# Editing a nanobody against a PqqD family protein

The surface covered by the binder combined β-strands, helices and their connecting loops, with acidic side chains set among hydrophobic ones. It belonged to a PqqD family protein from Betaproteobacteria, and the binder was a 119-residue nanobody. All structures and binding outcomes described here came from calculation, not experiment.

Target sequence: MKVSIPDSVLSTELHDEGVLLNLETGEYFGLDGVGMEMWKLLRANGDVGAARAALLEQYDVAEDVLAKDLDELIAKLAERKLLVVADE

Starting nanobody: QVQLVESGGGLVQAGGTLKLSCAASGSTSSIRDMAWYRQAPGKQRELVASISNRGWIRYADSVKGRFTISKDNAENTLYLRMNSLKPEDTAVYYCKALLAIDDLIPSYWGQGTQVTVSS

Co-folded model of the target and the binder:
């Protein structure tokens, strides 16, 4: 599965906390530490599989928990137009 | 409305062990993540370890294999067991809690506890 981040989406981060803001729509979303890392990996790769692999290397977390949490974040950000989901 | 109180810091010889505690009080049921940060003189505050309420644990590369983060949910207390301490681990260690309140994620910090590792 592939995702993309619109160029209009800005982020600010301090101590693994962050806020995403879409300048064109005014949508925003606050991210916790795990969420901010997920977003950075999705922004860098666009490939959800690659992001999942990188998260498994950085975190000690059950793979099913990771998959569910990552899918939930993607859905929330897509709803707010802070990322776009593409079919593969 | 979360208060964090760190304890367990002190002076220890290199190679030694220390256990830090961070007691959380107040609206603790809203805590999503807790973490330990540290700040050495002249440096920026850096993540040491984090643990989420969903079981996500992360360590800084410099402490992997030496430090262990854990949380007692019944006591709302975060721990950091530090083994094989080195002089470069000398810093003020801060506890941080992230809360989820609707779409806002406020954070709270403790006042810090000093850890000094002598050679």
């Amino acid at each position: 599965m592939k995702v993309s981040i619109p160029d209009s989406v800005l982020s600010t981060e301090l101590h693994d906390e962050g806020v995403l803001l879409n300048l064109e729509t005014g949508e925003y979303f606050g991210l916790d530490g795990v969420g901010m890392e997920m977003w950075k990996l999705l922004r860098a790769n666009g490939d959800v599989g690659a992001a999942r692999a990188a998260l498994l290397e950085q975190y000690d977390v059950a793979e099913d928990v990771l998959a569910k949490d990552l899918d939930e974040l993607i859905a929330k950000l897509a709803e707010r137009k802070l990322l776009v989901v593409a079919d593969e | 409305q979360v208060q964090l109180v760190e304890s367990g810091g002190g002076l220890v010889q290199a190679g030694g062990t220390l256990k830090l505690s961070c007691a959380a009080s107040g609206s603790t049921s809203s805590i999503r993540d807790m973490a330990w940060y540290r700040q050495a003189p002249g440096k920026q505050r850096e993540l040491v370890a984090s643990i989420s309420n969903r079981g996500w644990i992360r360590y800084a590369d410099s402490v992997k294999g030496r430090f262990t983060i854990s949380k007692d949910n019944a006591e709302n207390t975060l721990y950091l067991r530090m083994n094989s301490l080195k002089p470069e681990d000398t810093a003020v260690y801060y506890c941080k809690a992230l809360l989820a309140i609707d779409d806002l994620i406020p954070s709270y910090w403790g006042q810090g506890t000093q850890v000094t590792v002598s050679s």

Residues are numbered sequentially along each chain, not by an antibody scheme. Each design was made from, and compared with, the best so far, called the template.

## R54M

Replacing the binder's CDR2 residue Arg54 with uncharged methionine put the design behind in the prediction. Neither it nor the starting nanobody had a reliable placement on the target, so contacts could not explain the difference.

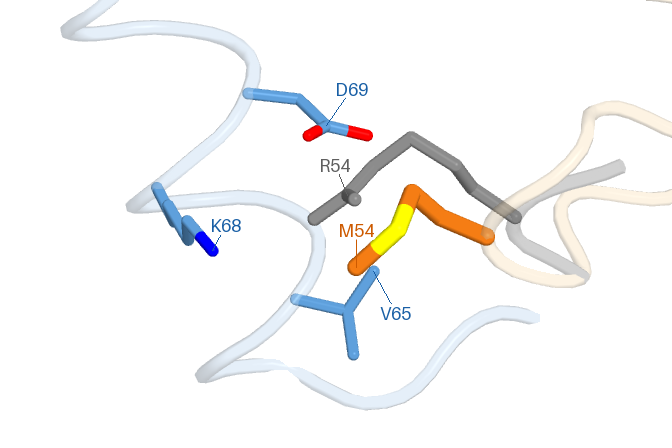
R54M near target Val65, Lys68 and Asp69, with the old side chain in gray, the new in orange and target residues in blue. These views use one predicted model apiece and draw its polar contacts as dashes; the discussion ignores those that don't recur across predictions.

## R54K

Lysine at the same position also came out behind. It preserved the positive charge, but the binding mode remained uncertain.

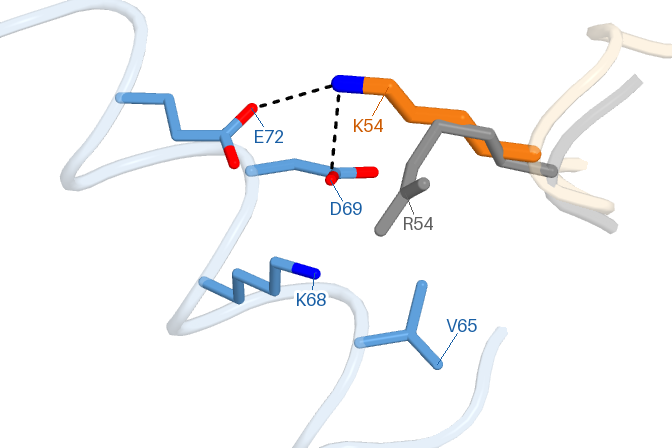
R54K with target Val65, Lys68, Asp69 and Glu72.

## W56K

The prediction placed W56K, also in CDR2, behind the template. A large aromatic ring had given way to a flexible, charged chain, again with no trustworthy pose to interpret.

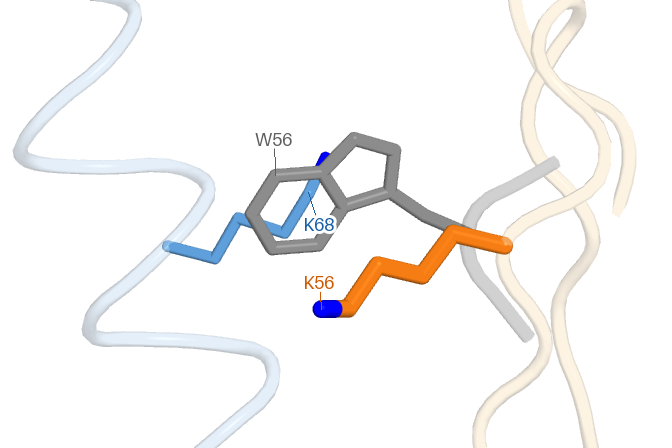
W56K near target Lys68, with the old binder overlaid on the new pose.

## R58K and P106E

Together, R58K in CDR2 and P106E in CDR3 came out ahead in the prediction. A credible pose emerged, in which the binder's Lys58 lay against target Tyr59, while its Glu106 made no consistent contact. Neither edit could be credited separately, and both entered the new template.

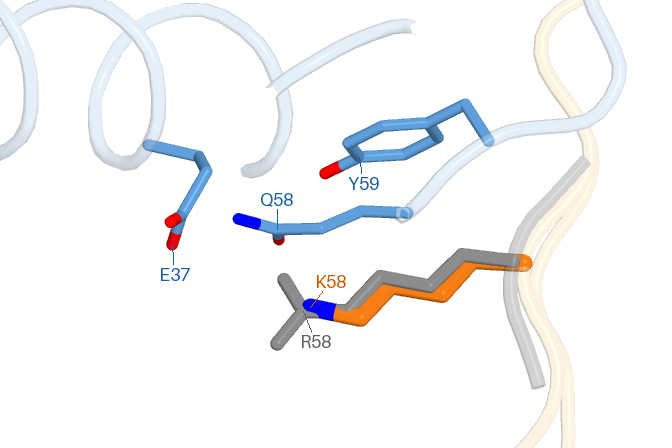
R58K with target Glu37, Gln58 and Tyr59.

## R32K and G55V

Combining R32K in CDR1 with G55V in CDR2 left the design far behind. In the template, the binder's Arg32 formed a salt bridge with target Asp32, and its Gly55 grazed target Asp60 and Val61. The edited binder could no longer be placed reliably, and either change might have been responsible.

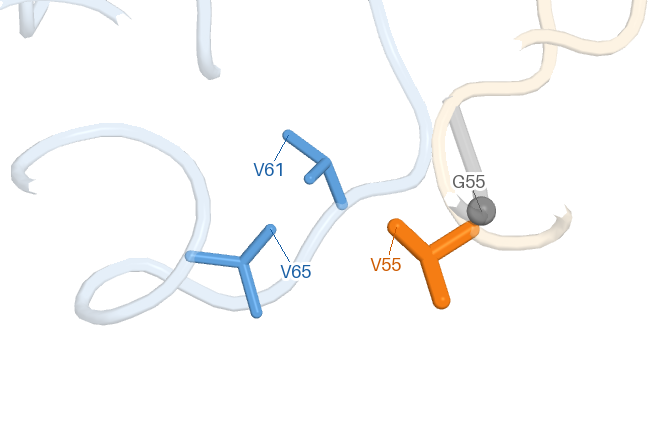
G55V with target Val61 and Val65.

## S107L

S107L, in CDR3, came out behind in the prediction. The binder's serine had hydrogen-bonded to target Glu17, whereas leucine merely rested against it. A bulky hydrophobic group probably made a poor neighbor for the carboxylate.

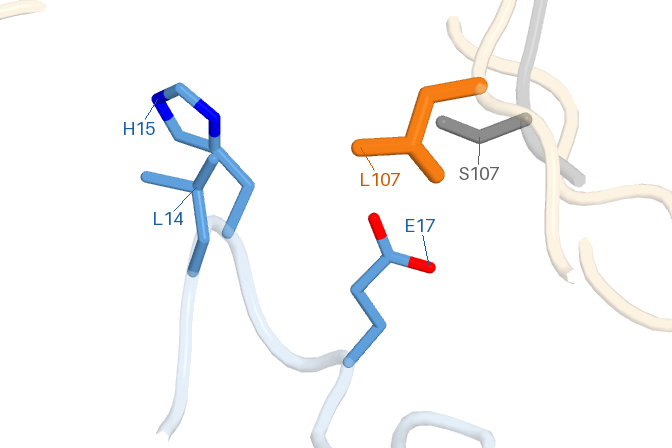
S107L with target Leu14, His15 and Glu17.

## D33K

Reversing the charge in CDR1 with D33K put the design far behind. The binder's Asp33 had sat near target Asp32, so lysine might have been expected to relieve repulsion. Instead the pose became uncertain, suggesting that simple charge pairing did not govern this position.

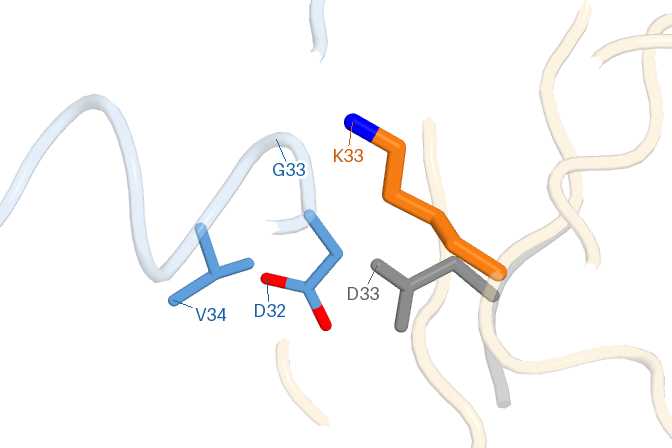
D33K with target Asp32, Gly33 and Val34.

## R54K and D103E

The pairing of R54K with D103E in CDR3 fell far behind in the prediction. The binder's Arg54 had lain against target Val65 and formed a salt bridge with Asp69, despite nearby Lys68. Its Asp103 had bridged to target Arg80. Both charges were conserved, yet no dependable pose remained, so side-chain geometry may have mattered at one or both sites.

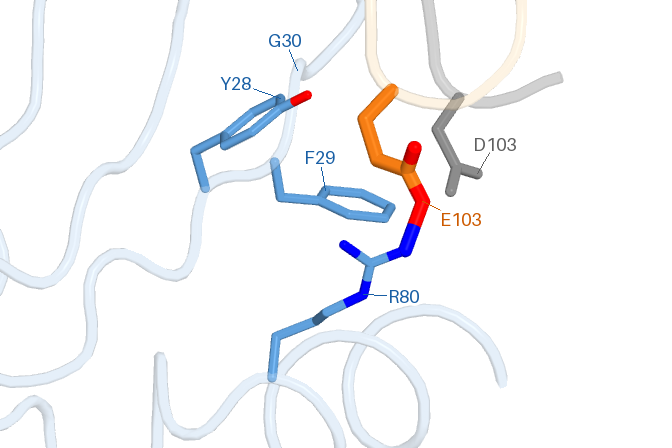
D103E with target Tyr28, Phe29, Gly30 and Arg80.

## R54P

With R54P, the design came out far behind. Proline could not reproduce arginine's salt bridge to target Asp69 and would also restrict the CDR2 backbone, and the pose became unreliable. Since methionine and lysine had also trailed, the position seemed to favor arginine specifically.

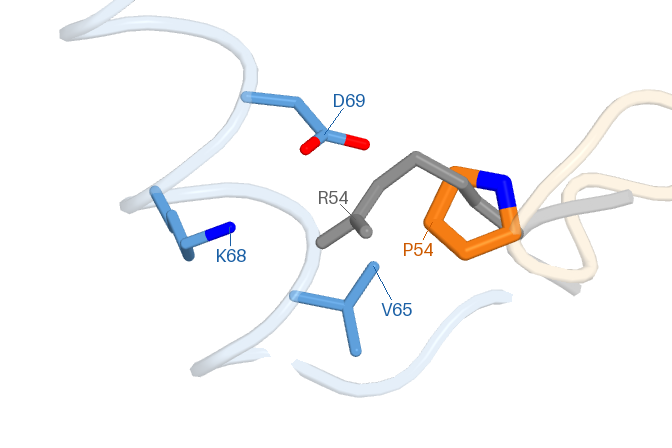
R54P with target Val65, Lys68 and Asp69.

## R32N and K58S

R32N with K58S finished behind the template. The binder's Asn32 offered target Asp32 a hydrogen bond in place of a salt bridge, while its Ser58 still touched target Tyr59. Elsewhere, binder Tyr37 lost its hydrogen bond to the backbone of target His15, and binder Arg54 lost contact with target Val65. The cost could not be assigned to either edit.

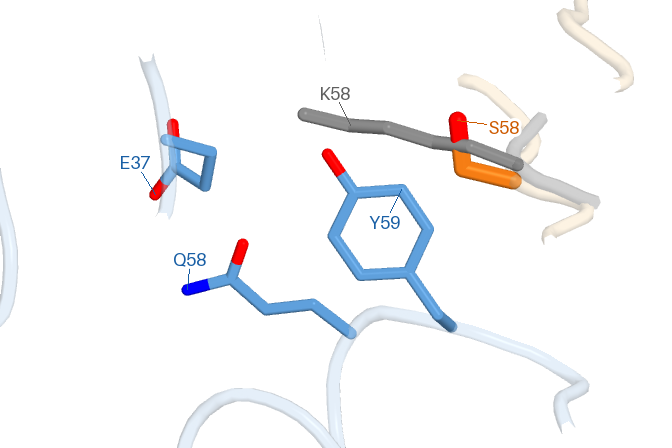
K58S with target Glu37, Gln58 and Tyr59.

## G55L

G55L came out about level in the prediction, and the template stayed as it was. Like glycine, the binder's leucine only brushed target Asp60 and Val61. The position apparently had room for a side chain but offered it little to grip.

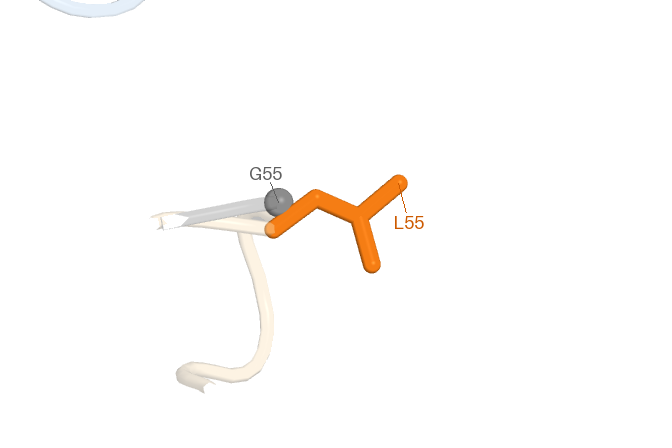
G55L, with no target residue near enough to be drawn.

## D33E

Lengthening the binder's Asp33 to glutamate moved the design far ahead in the prediction. The side chain remained near the negative charge of target Asp32, but now hydrogen-bonded to the backbone of target Gly33 and Val34. Binder Ile105 also gained contact with target Asp32.

These backbone groups lay at the start of a helix, where free amides readily accept a carboxylate as a partner. The extra methylene probably supplied the reach that aspartate lacked, while lysine could not have accepted such bonds at all. D33E was carried forward.

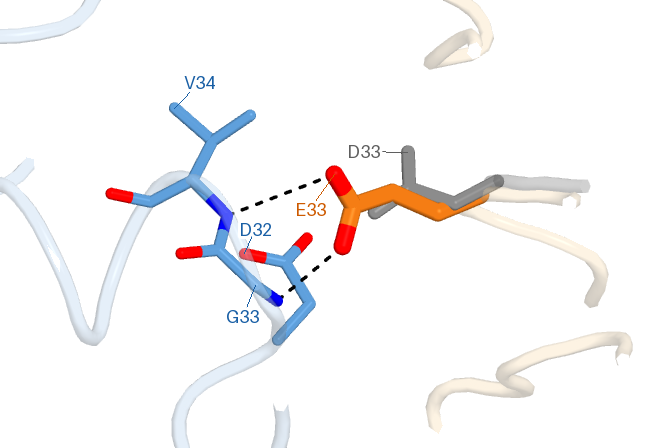
D33E with target Asp32, Gly33 and Val34.

## S107A

Trimming the binder's Ser107 to alanine brought the design out ahead. The hydrogen bond to target Glu17 disappeared, leaving only slight contact, but binder Lys96 gained a salt bridge with that glutamate. A small side chain that neither bonded to Glu17, as serine had, nor pressed on it, as leucine had, may have freed it for a charged partner. This design became the template.

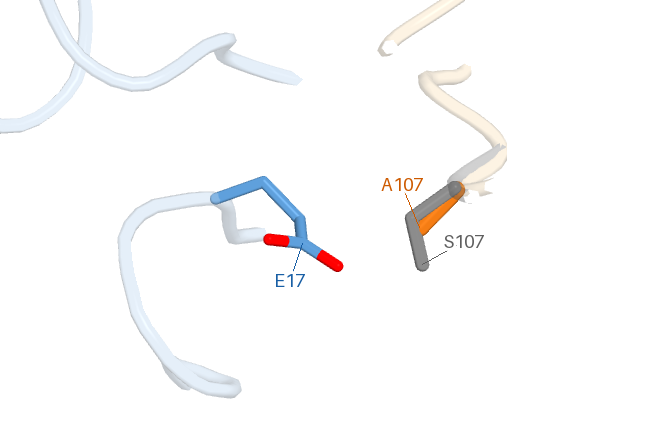
S107A with target Glu17.

## L104I

The prediction put L104I, in CDR3, behind. The binder's leucine had nestled against target Val19 and Tyr28, whereas isoleucine only skimmed Tyr28. Neighboring binder Asp103 also traded close contact with target Arg80 for contact with Phe29. As the two side chains are isomers, shape was the likely cause.

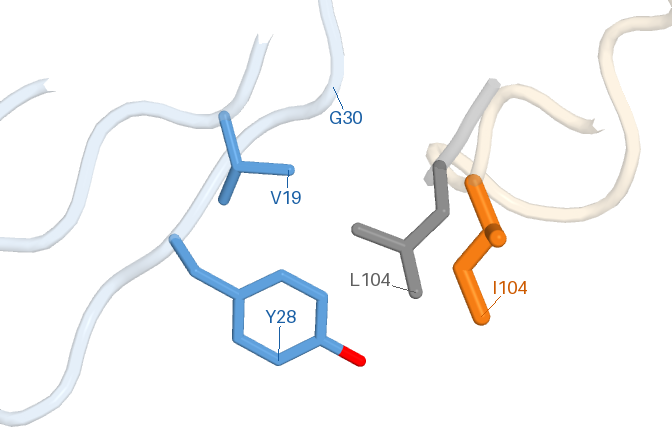
L104I with target Val19, Tyr28 and Gly30.

## D103T and L104K

D103T and L104K jointly came out behind in the prediction. The binder's Thr103 kept the main-chain hydrogen bond with target Gly30 but lost the salt bridge and packing with Arg80. Its Lys104 found no stable partner, leaving the hydrophobic contact with target Val19 and Tyr28 unmade, and its Ile105 parted from target Glu17. Either edit could have contributed.

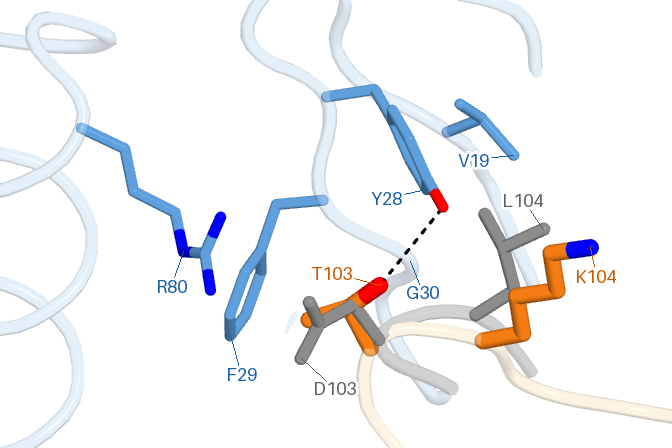
D103T and L104K with target Val19, Tyr28, Phe29, Gly30 and Arg80.

## I57E and L104F

A design carrying I57E in CDR2 and L104F also trailed the template. The binder's Glu57 preserved the main-chain hydrogen bond with target Asp60 but brought a negative charge close to that aspartate. Its Phe104 met target Tyr28 but not Val19. Repulsion and poorer fit were both plausible, and their effects were not separated.

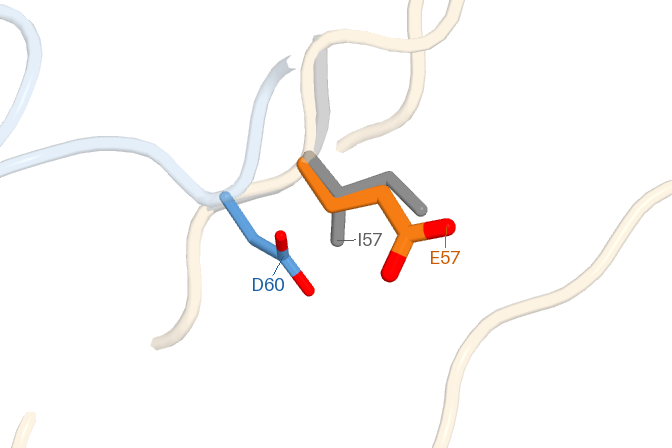
I57E with target Asp60.

## E33S

Shortening the binder's Glu33 to serine left the design behind in the prediction. Serine removed the like charge near target Asp16 and Asp32, but also gave up packing against target Asp32 and Gly33 and the backbone bonds to Gly33 and Val34. Binder Lys58 gained a hydrogen bond to target Gln58, while binder Ile105 lost contact with target Glu17. Reaching the helix backbone seemed to outweigh the repulsion.

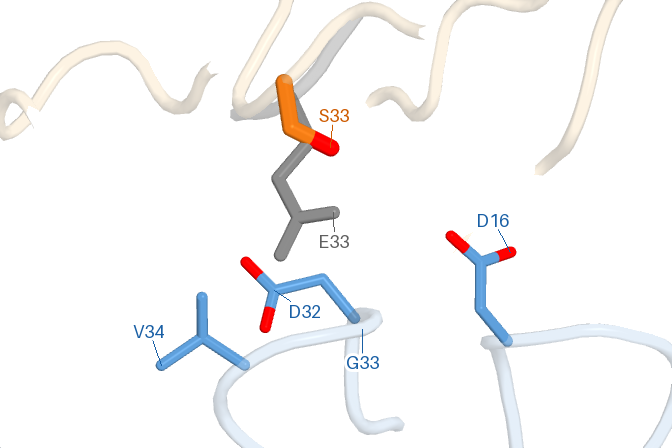
E33S with target Asp16, Asp32, Gly33 and Val34.

## L104H

L104H came out behind. The binder's histidine lay against target Tyr28 and hydrogen-bonded to it, but missed Val19, and binder Ile105 again lost target Glu17. Every replacement for Leu104 had forfeited the Val19 contact, suggesting that leucine suited the site by spanning both target side chains.

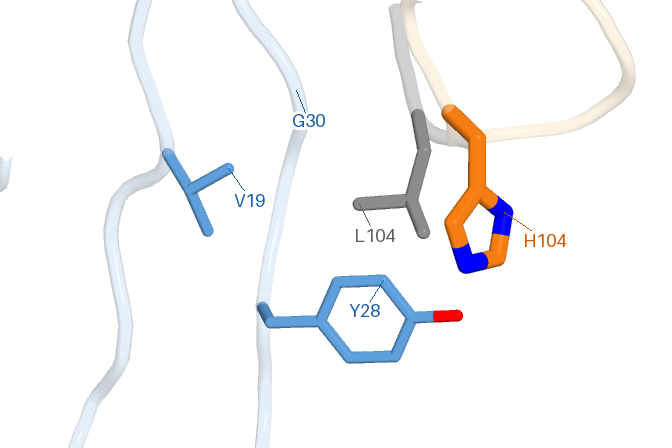
L104H with target Val19, Tyr28 and Gly30.

## What the target wants from a binder

The best design carried D33E, R58K, P106E and S107A. It came out far ahead of the starting nanobody in the prediction, and its interface was modelled with confidence.

Final nanobody: QVQLVESGGGLVQAGGTLKLSCAASGSTSSIREMAWYRQAPGKQRELVASISNRGWIKYADSVKGRFTISKDNAENTLYLRMNSLKPEDTAVYYCKALLAIDDLIEAYWGQGTQVTVSS

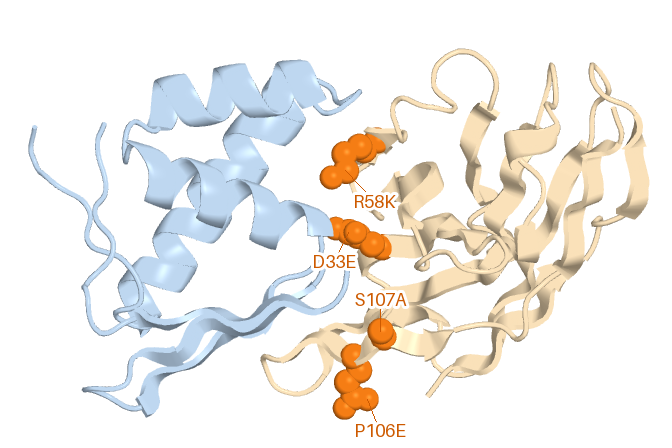
The final complex, with the target in pale blue, the binder in pale orange and side chains that differ from the start as orange spheres.

In CDR1, the predictions favored glutamate at position 33, long enough to reach the backbone of target Gly33 and Val34, alongside Arg32 paired with target Asp32. In CDR2, they favored Arg54 against target Val65 and Asp69, and a large aromatic at position 56. The binder's Trp56 lay among target Val34, Met38, Leu55, Tyr59, Val61 and Leu66 and hydrogen-bonded to Asp69. Binder Ile57 paired with the backbone of target Asp60, and binder Lys58 engaged target Tyr59.

In CDR3, the favored arrangement had Asp103 facing target Arg80, Leu104 spanning target Val19 and Tyr28, and a small Ala107 that appeared to let Lys96 pair with target Glu17 as well as Asp16. The binder's Leu98 and Ile105 added packing around target Glu17 and Asp32, and its framework residues Tyr37 and Trp109 lay against target His15, although none of these was edited.

The predictions disfavored lysine or a short side chain at binder position 33, the replacements tried for Arg54, Trp56 and Leu104, and bulk at position 107. Preserving or complementing charge was no guarantee of a better predicted fit, which appeared to depend as much on each side chain's length and shape.